Tuning an antibody Fv against a ParE-like toxin

The surface this antibody covers is mostly the N-terminal stretch of a ParE-like toxin domain protein from a type II toxin-antitoxin system (Terrabacteria group), together with a loop and strand from later in the chain and some neighboring helical surface. None of these binders has been made or tested, so every structure and binding outcome here is a computed prediction.

Target sequence: MPWRGQAVPRYNKRRKKLPLEVQRALNDVQTAILKDPFVGEKKRGALSSVWVEKFRAQDDQYLVAYEIDEKVQTVTFLDIGQHENFYRDLERYRKTRQSGE

Starting Fv: VH: EVQLVESGGGLVQPGGSLRLSCATSGFTFSDDFMSWVRQAPGKGLVWIGEVGTDGSYTNYTPSLKDQFTISRDNAKNTLYLQMNSLRAEDTAVYYCTRVPPWMEPPGSFALDYWGQGTLVTVSS VL: DIQMTQSPSSLSASVGDRVTITCRASQDIDENLNWYQQKPGKAPKLLIYYADYLQSGVPSRFSGSGSGTDFTFTISSLQPEDIATYYCQQSYNFLFTFGQGTKLEIK

Numbering is sequential along each chain. Antibody residues carry VH or VL, and unprefixed residues belong to the target.

At the start, target Arg4 forms a salt bridge with VH Glu50 and lies against VH Phe33, VH Phe109 and VL Phe94. VH Tyr57 covers Lys71, Val72 and Gln73, while VH Trp102 reaches Gly5, Gln30, Leu34 and Phe77. Each variant is built on the running best and compared with it.

We begin with VH p.Asp54Phe in CDR-H2, where the aspartate rests against Met1. The substitution is neutral for predicted affinity and is not kept. The ring touches Met1, Trp3 and Gln73, but the wider contact brings no evident benefit.

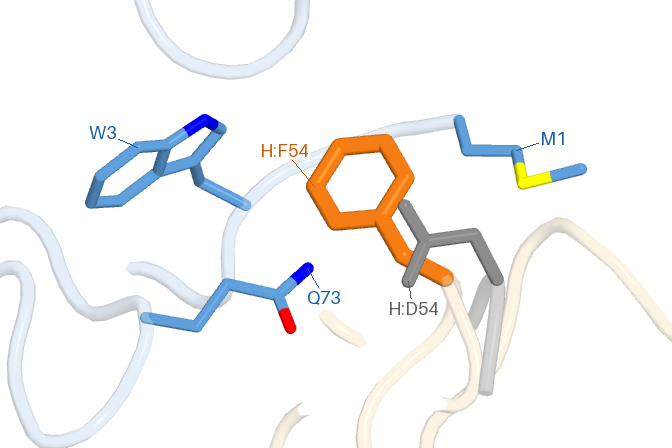
VH p.Asp54Phe beside Met1, Trp3 and Gln73, with the old side chain gray, the new one orange and target residues blue. Only one of the repeated predictions is pictured each time, with dashes for its possible hydrogen bonds; a bond that most other predictions lack is treated as absent in the text.

VH p.Pro106Arg replaces a CDR-H3 proline that grazes Ala7 and Asn12. The way I see it, this is a predicted gain for binding, and it becomes the running best. The arginine settles against Asn12, and VH Gly107 gains a backbone hydrogen bond with Ala7. Removing proline may let the loop meet the target strand, outweighing the nearby like charge of Lys16.

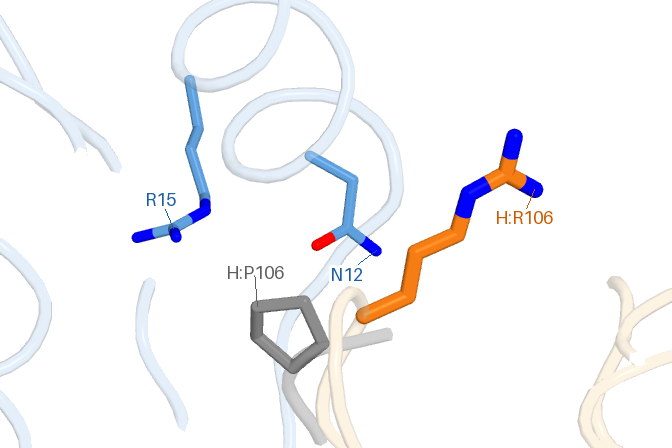
VH p.Pro106Arg with target Asn12 and Arg15.

VH p.Glu50Ser changes the CDR-H2 glutamate paired with Arg4. In terms of modelled binding, it is a large step backward, so glutamate stays. The complex has no reliable placement, probably because a short, neutral serine cannot replace the salt bridge.

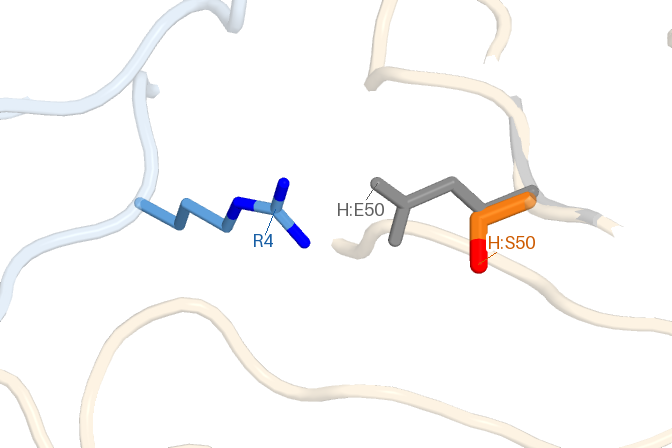
VH p.Glu50Ser laid onto the earlier pose, beside target Arg4.

VH p.Thr53Tyr and VH p.Ser56Leu alter CDR-H2 residues that hydrogen-bond to the Pro2 backbone and Gln73, respectively. When both are applied, binding should stay about the same, and the running best stands. Both bonds go, but the tyrosine lies against Met1, Pro2 and Gln73, and VH Asp54 now bonds to Gln73, which may compensate.

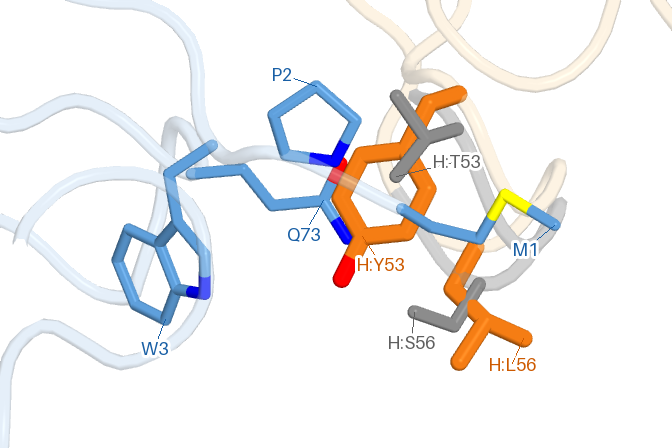
VH p.Thr53Tyr and p.Ser56Leu with target Met1, Pro2, Trp3 and Gln73.

Next comes VH p.Glu50Thr with VH p.Ser108Gln, changing the Arg4 partner and a CDR-H3 serine that skims Gly5 and Gln6. The result is a far looser predicted binder with no trustworthy pose, and it is dropped. Losing the salt bridge again could explain this, leaving the glutamine's effect unknown.

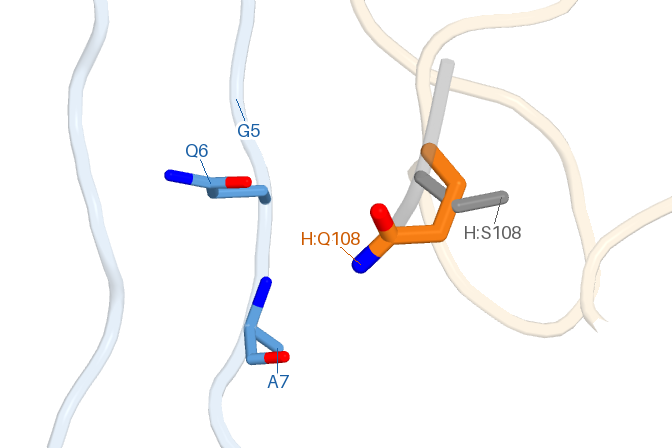
VH p.Ser108Gln laid onto the earlier pose, near target Gly5, Gln6 and Ala7.

VH p.Gly107Pro replaces the glycine whose backbone bonds to Ala7. The substitution reduces predicted affinity and is set aside. Proline touches Gly5, Gln6 and Ala7, but the hydrogen bond disappears, plausibly because proline has no amide hydrogen and restricts the backbone.

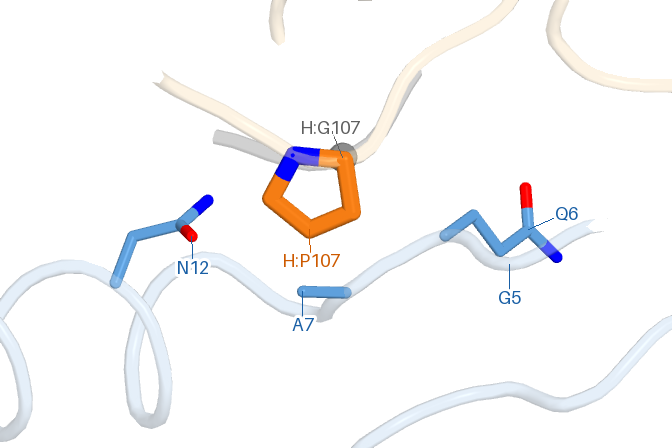
VH p.Gly107Pro with target Gly5, Gln6, Ala7 and Asn12.

VH p.Phe33Gln changes the CDR-H1 ring lying against Arg4 and Gln73. I read this as a large predicted loss, so phenylalanine stays. No dependable pose emerges, and I suspect a flexible polar side chain cannot supply the flat face that supports Arg4.

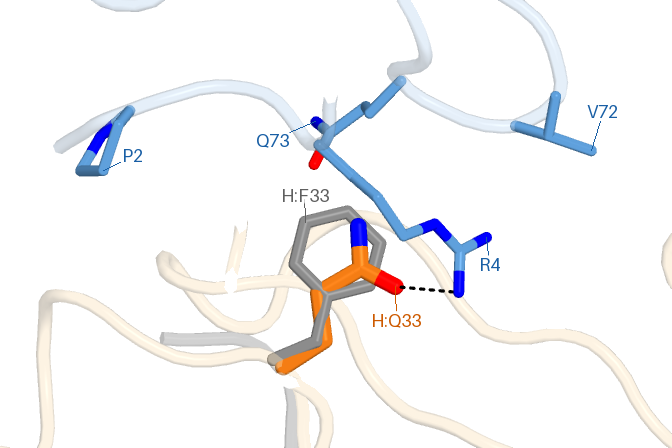
VH p.Phe33Gln with target Pro2, Arg4, Val72 and Gln73.

VL p.Asn32Arg and VL p.Phe94Tyr come together. The CDR-L1 asparagine has no stable contact, while the CDR-L3 phenylalanine touches Arg4, Val72 and Thr74. For predicted binding, the pair improves on the running best, and both carry forward. Each new side chain hydrogen-bonds to Gln6. The arginine also bonds to the Ala7 backbone, and the tyrosine still covers Val72 and Thr74. The added polar bonds likely help, though neither swap can be credited alone.

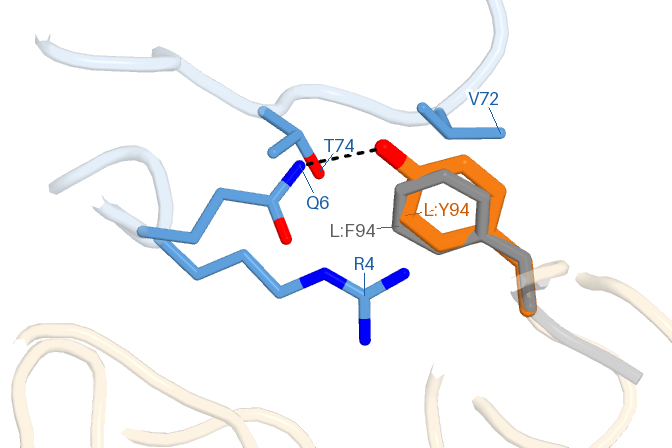
VL p.Phe94Tyr with target Arg4, Gln6, Val72 and Thr74.

VH p.Phe109Arg with VL p.Tyr94Trp changes a CDR-H3 ring touching Arg4, Gly5, Gln6 and Thr74, plus the tyrosine bonded to Gln6. With these applied, binding should weaken sharply, and neither is kept. The model cannot place the complex reliably. A positive charge beside Arg4 and a bulkier ring without the hydroxyl are both suspects.

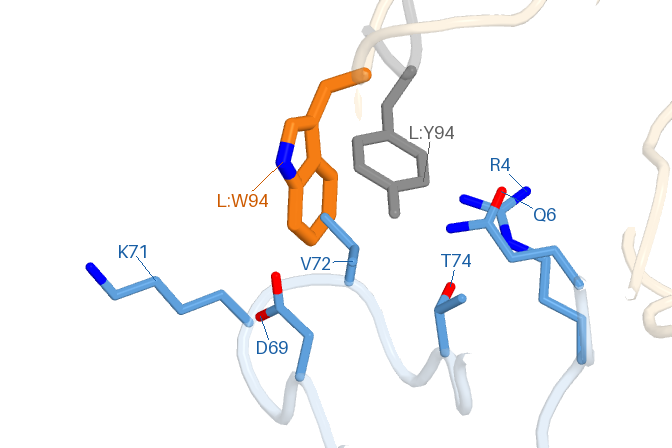
VL p.Tyr94Trp laid onto the earlier pose, near target Arg4, Gln6, Val72 and Thr74.

Now consider VH p.Thr53Ser, where threonine touches Met1 and Pro2 and bonds to the Pro2 backbone. The result is a tighter predicted binder and the new running best. Serine keeps the same contacts, while VH Phe33 gains Trp3 and VH Asp31 loses Pro2. These small shifts do not clearly explain the gain.

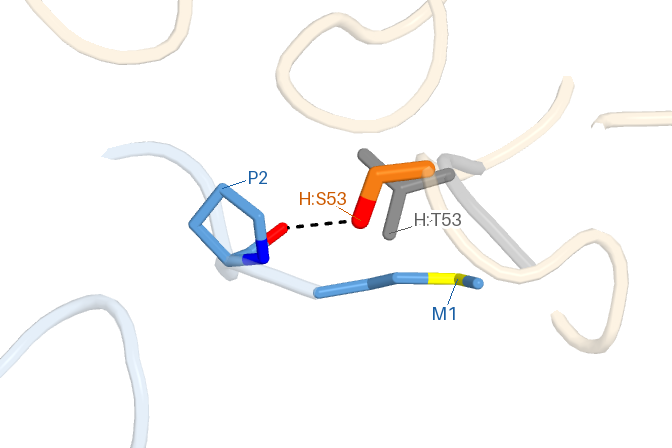
VH p.Thr53Ser with target Met1 and Pro2.

VH p.Pro105Tyr and VL p.Phe96Val replace a CDR-H3 proline that brushes Asn12 and Arg15 and a CDR-L3 ring that brushes Arg4. The substitutions reduce computed affinity and are dropped. Neither new residue holds a contact. The VH Glu104 salt bridge to Arg15, the VH Pro101 backbone bond to Gly5 and the VH Arg106 contact with Asn12 all vanish, suggesting that the proline helps shape the loop.

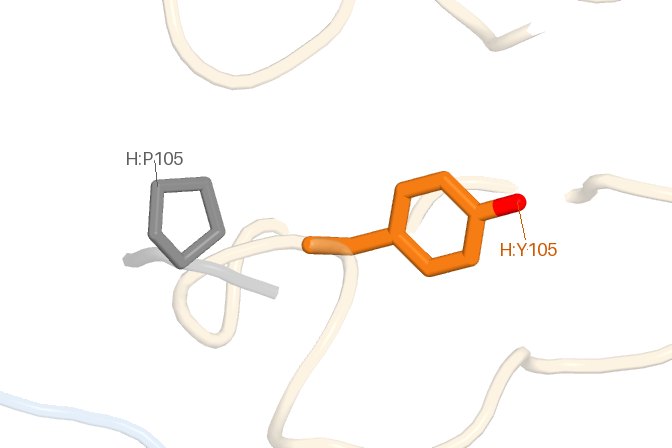
VH p.Pro105Tyr, with the old binder laid onto the new pose and no target residue close enough to draw.

VL p.Tyr50Phe removes a hydroxyl from a CDR-L2 residue in light contact with Ala7, Pro9 and Asn12. To me it is a non-event for predicted binding, and tyrosine stays. Phenylalanine just grazes Asn12, and the hydroxyl seems to contribute little in this design.

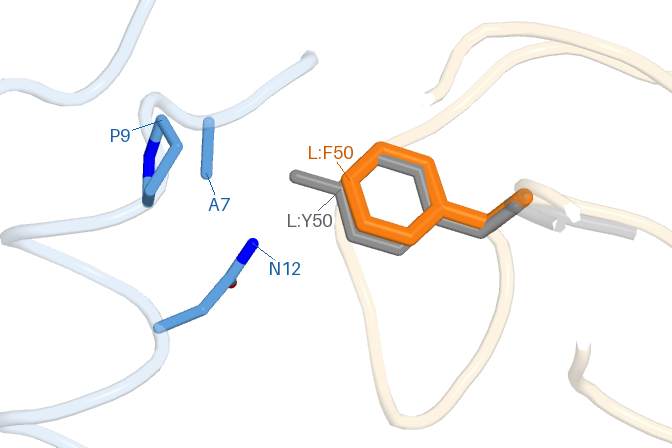
VL p.Tyr50Phe with target Ala7, Pro9 and Asn12.

VH p.Phe33Asn and VH p.Phe109Gln change two rings flanking Arg4, which between them also touch Trp3, Gly5, Gln6, Gln73 and Thr74. In modelled binding, this is a large step backward and is discarded. There is no convincing pose, consistent with polar amides stripping away the hydrophobic support around Arg4.

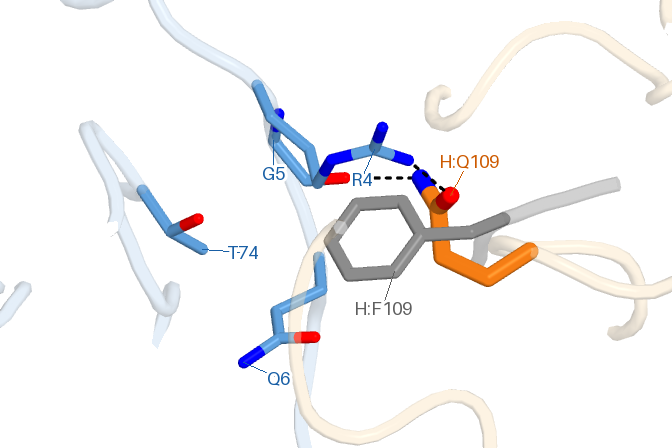
VH p.Phe109Gln with target Arg4, Gly5, Gln6 and Thr74.

VH p.Glu104Thr with VL p.Tyr94His changes the salt-bridge partner of Arg15 and a hydrogen-bond partner of Gln6. When both are applied, binding is expected to weaken, so the running best stands. Threonine makes no lasting contact, and histidine stays on Val72 and Thr74 but bonds to Arg4 instead of Gln6. Either lost interaction could be responsible.

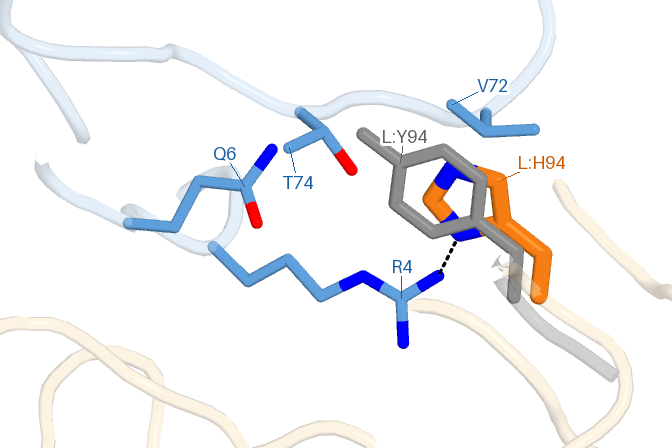
VL p.Tyr94His with target Arg4, Gln6, Val72 and Thr74.

VL p.Phe96Gly removes the side chain that brushes Arg4. The resulting binder is predicted to be about as tight as the running best and is not adopted. Glycine makes no stable contact, so the ring looks dispensable. That hints that the proline swap drove the loss when VH p.Pro105Tyr accompanied valine here.

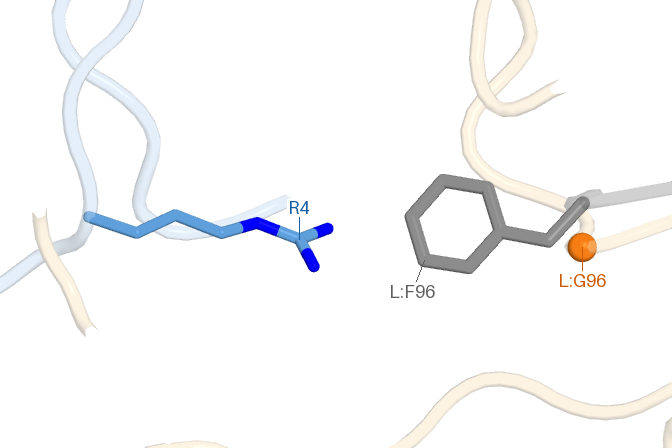
VL p.Phe96Gly with target Arg4.

VH p.Asp32Tyr and VH p.Phe109Leu change a CDR-H1 aspartate with no stable contact and the ring on Arg4, Gly5, Gln6 and Thr74. The substitutions enhance predicted affinity, and both carry forward. The tyrosine holds no contact either, and leucine retains Arg4 and Gln6. Elsewhere, VH Asp31 regains Pro2, VH Trp102 reaches Tyr11, and VL Tyr50 bonds to the Ala7 backbone. A smaller hydrophobe may let the loops settle, but an indirect effect of the new tyrosine is also possible.

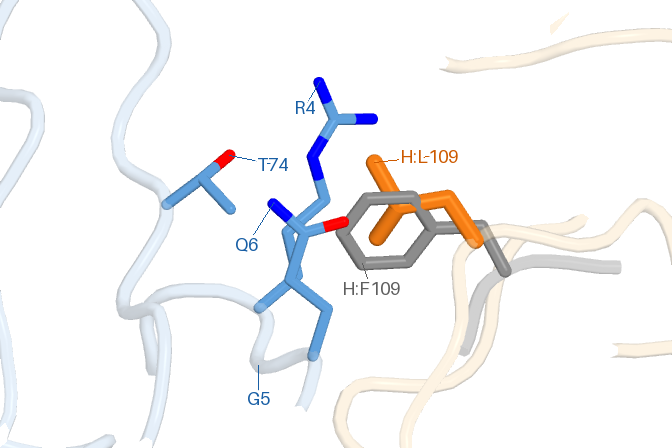
VH p.Phe109Leu with target Arg4, Gly5, Gln6 and Thr74.

VH p.Arg106Leu and VH p.Gly107Trp replace the arginine on Asn12 and the glycine bonded to Ala7. As I see it, the pair is a predicted loss, and it is not kept. Leucine takes over the Ala7 backbone bond and touches Phe77, while the new tryptophan lies on Gln6. However, VH Trp102 loses Gly5, Gln6 and Tyr11, perhaps displaced by the added bulk.

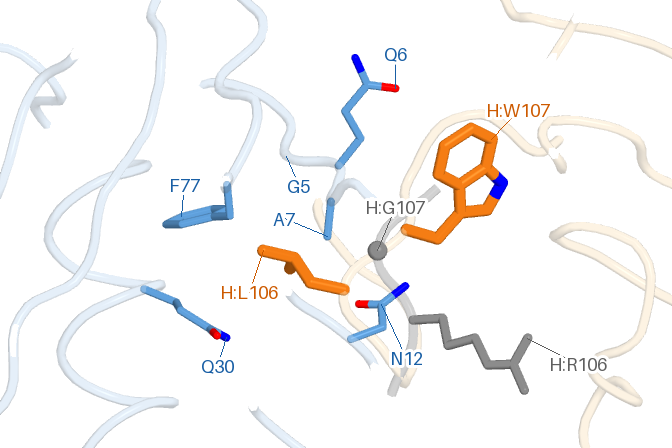
VH p.Arg106Leu and p.Gly107Trp with target Gly5, Gln6, Ala7, Asn12, Gln30 and Phe77.

The overall best combines VH p.Asp32Tyr, p.Thr53Ser, p.Pro106Arg and p.Phe109Leu with VL p.Asn32Arg and p.Phe94Tyr. It is predicted to bind far better than the start, with a confidently modelled interface.

Final Fv: VH: EVQLVESGGGLVQPGGSLRLSCATSGFTFSDYFMSWVRQAPGKGLVWIGEVGSDGSYTNYTPSLKDQFTISRDNAKNTLYLQMNSLRAEDTAVYYCTRVPPWMEPRGSLALDYWGQGTLVTVSS VL: DIQMTQSPSSLSASVGDRVTITCRASQDIDERLNWYQQKPGKAPKLLIYYADYLQSGVPSRFSGSGSGTDFTFTISSLQPEDIATYYCQQSYNYLFTFGQGTKLEIK

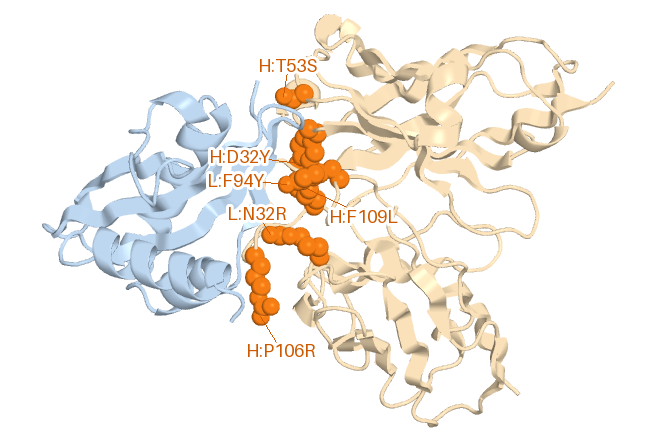
The final complex, with the target pale blue, the binder pale orange and side chains changed from the start as orange spheres.

So what does this target want? Above all, the predictions favor holding Arg4 with an acid at VH 50, an aromatic ring at VH 33 and a hydrophobe at VH 109, where leucine suffices. Along Gln6 and Ala7, they favor hydrogen bonds from the VL Arg32 and VL Tyr94 pair and from the VH Gly107 backbone. In CDR-H3, the favored design keeps VH Trp102 broadly packed, VH Glu104 paired with Arg15, proline at VH 105 and arginine at VH 106. A small hydroxyl side chain suits VH 53 beside Pro2.

The predictions argue against removing the acid that meets Arg4, putting polar or positive side chains at VH 33 or VH 109, and stiffening or crowding the loop at VH 107. Extra aromatic bulk near Met1 brings no predicted benefit.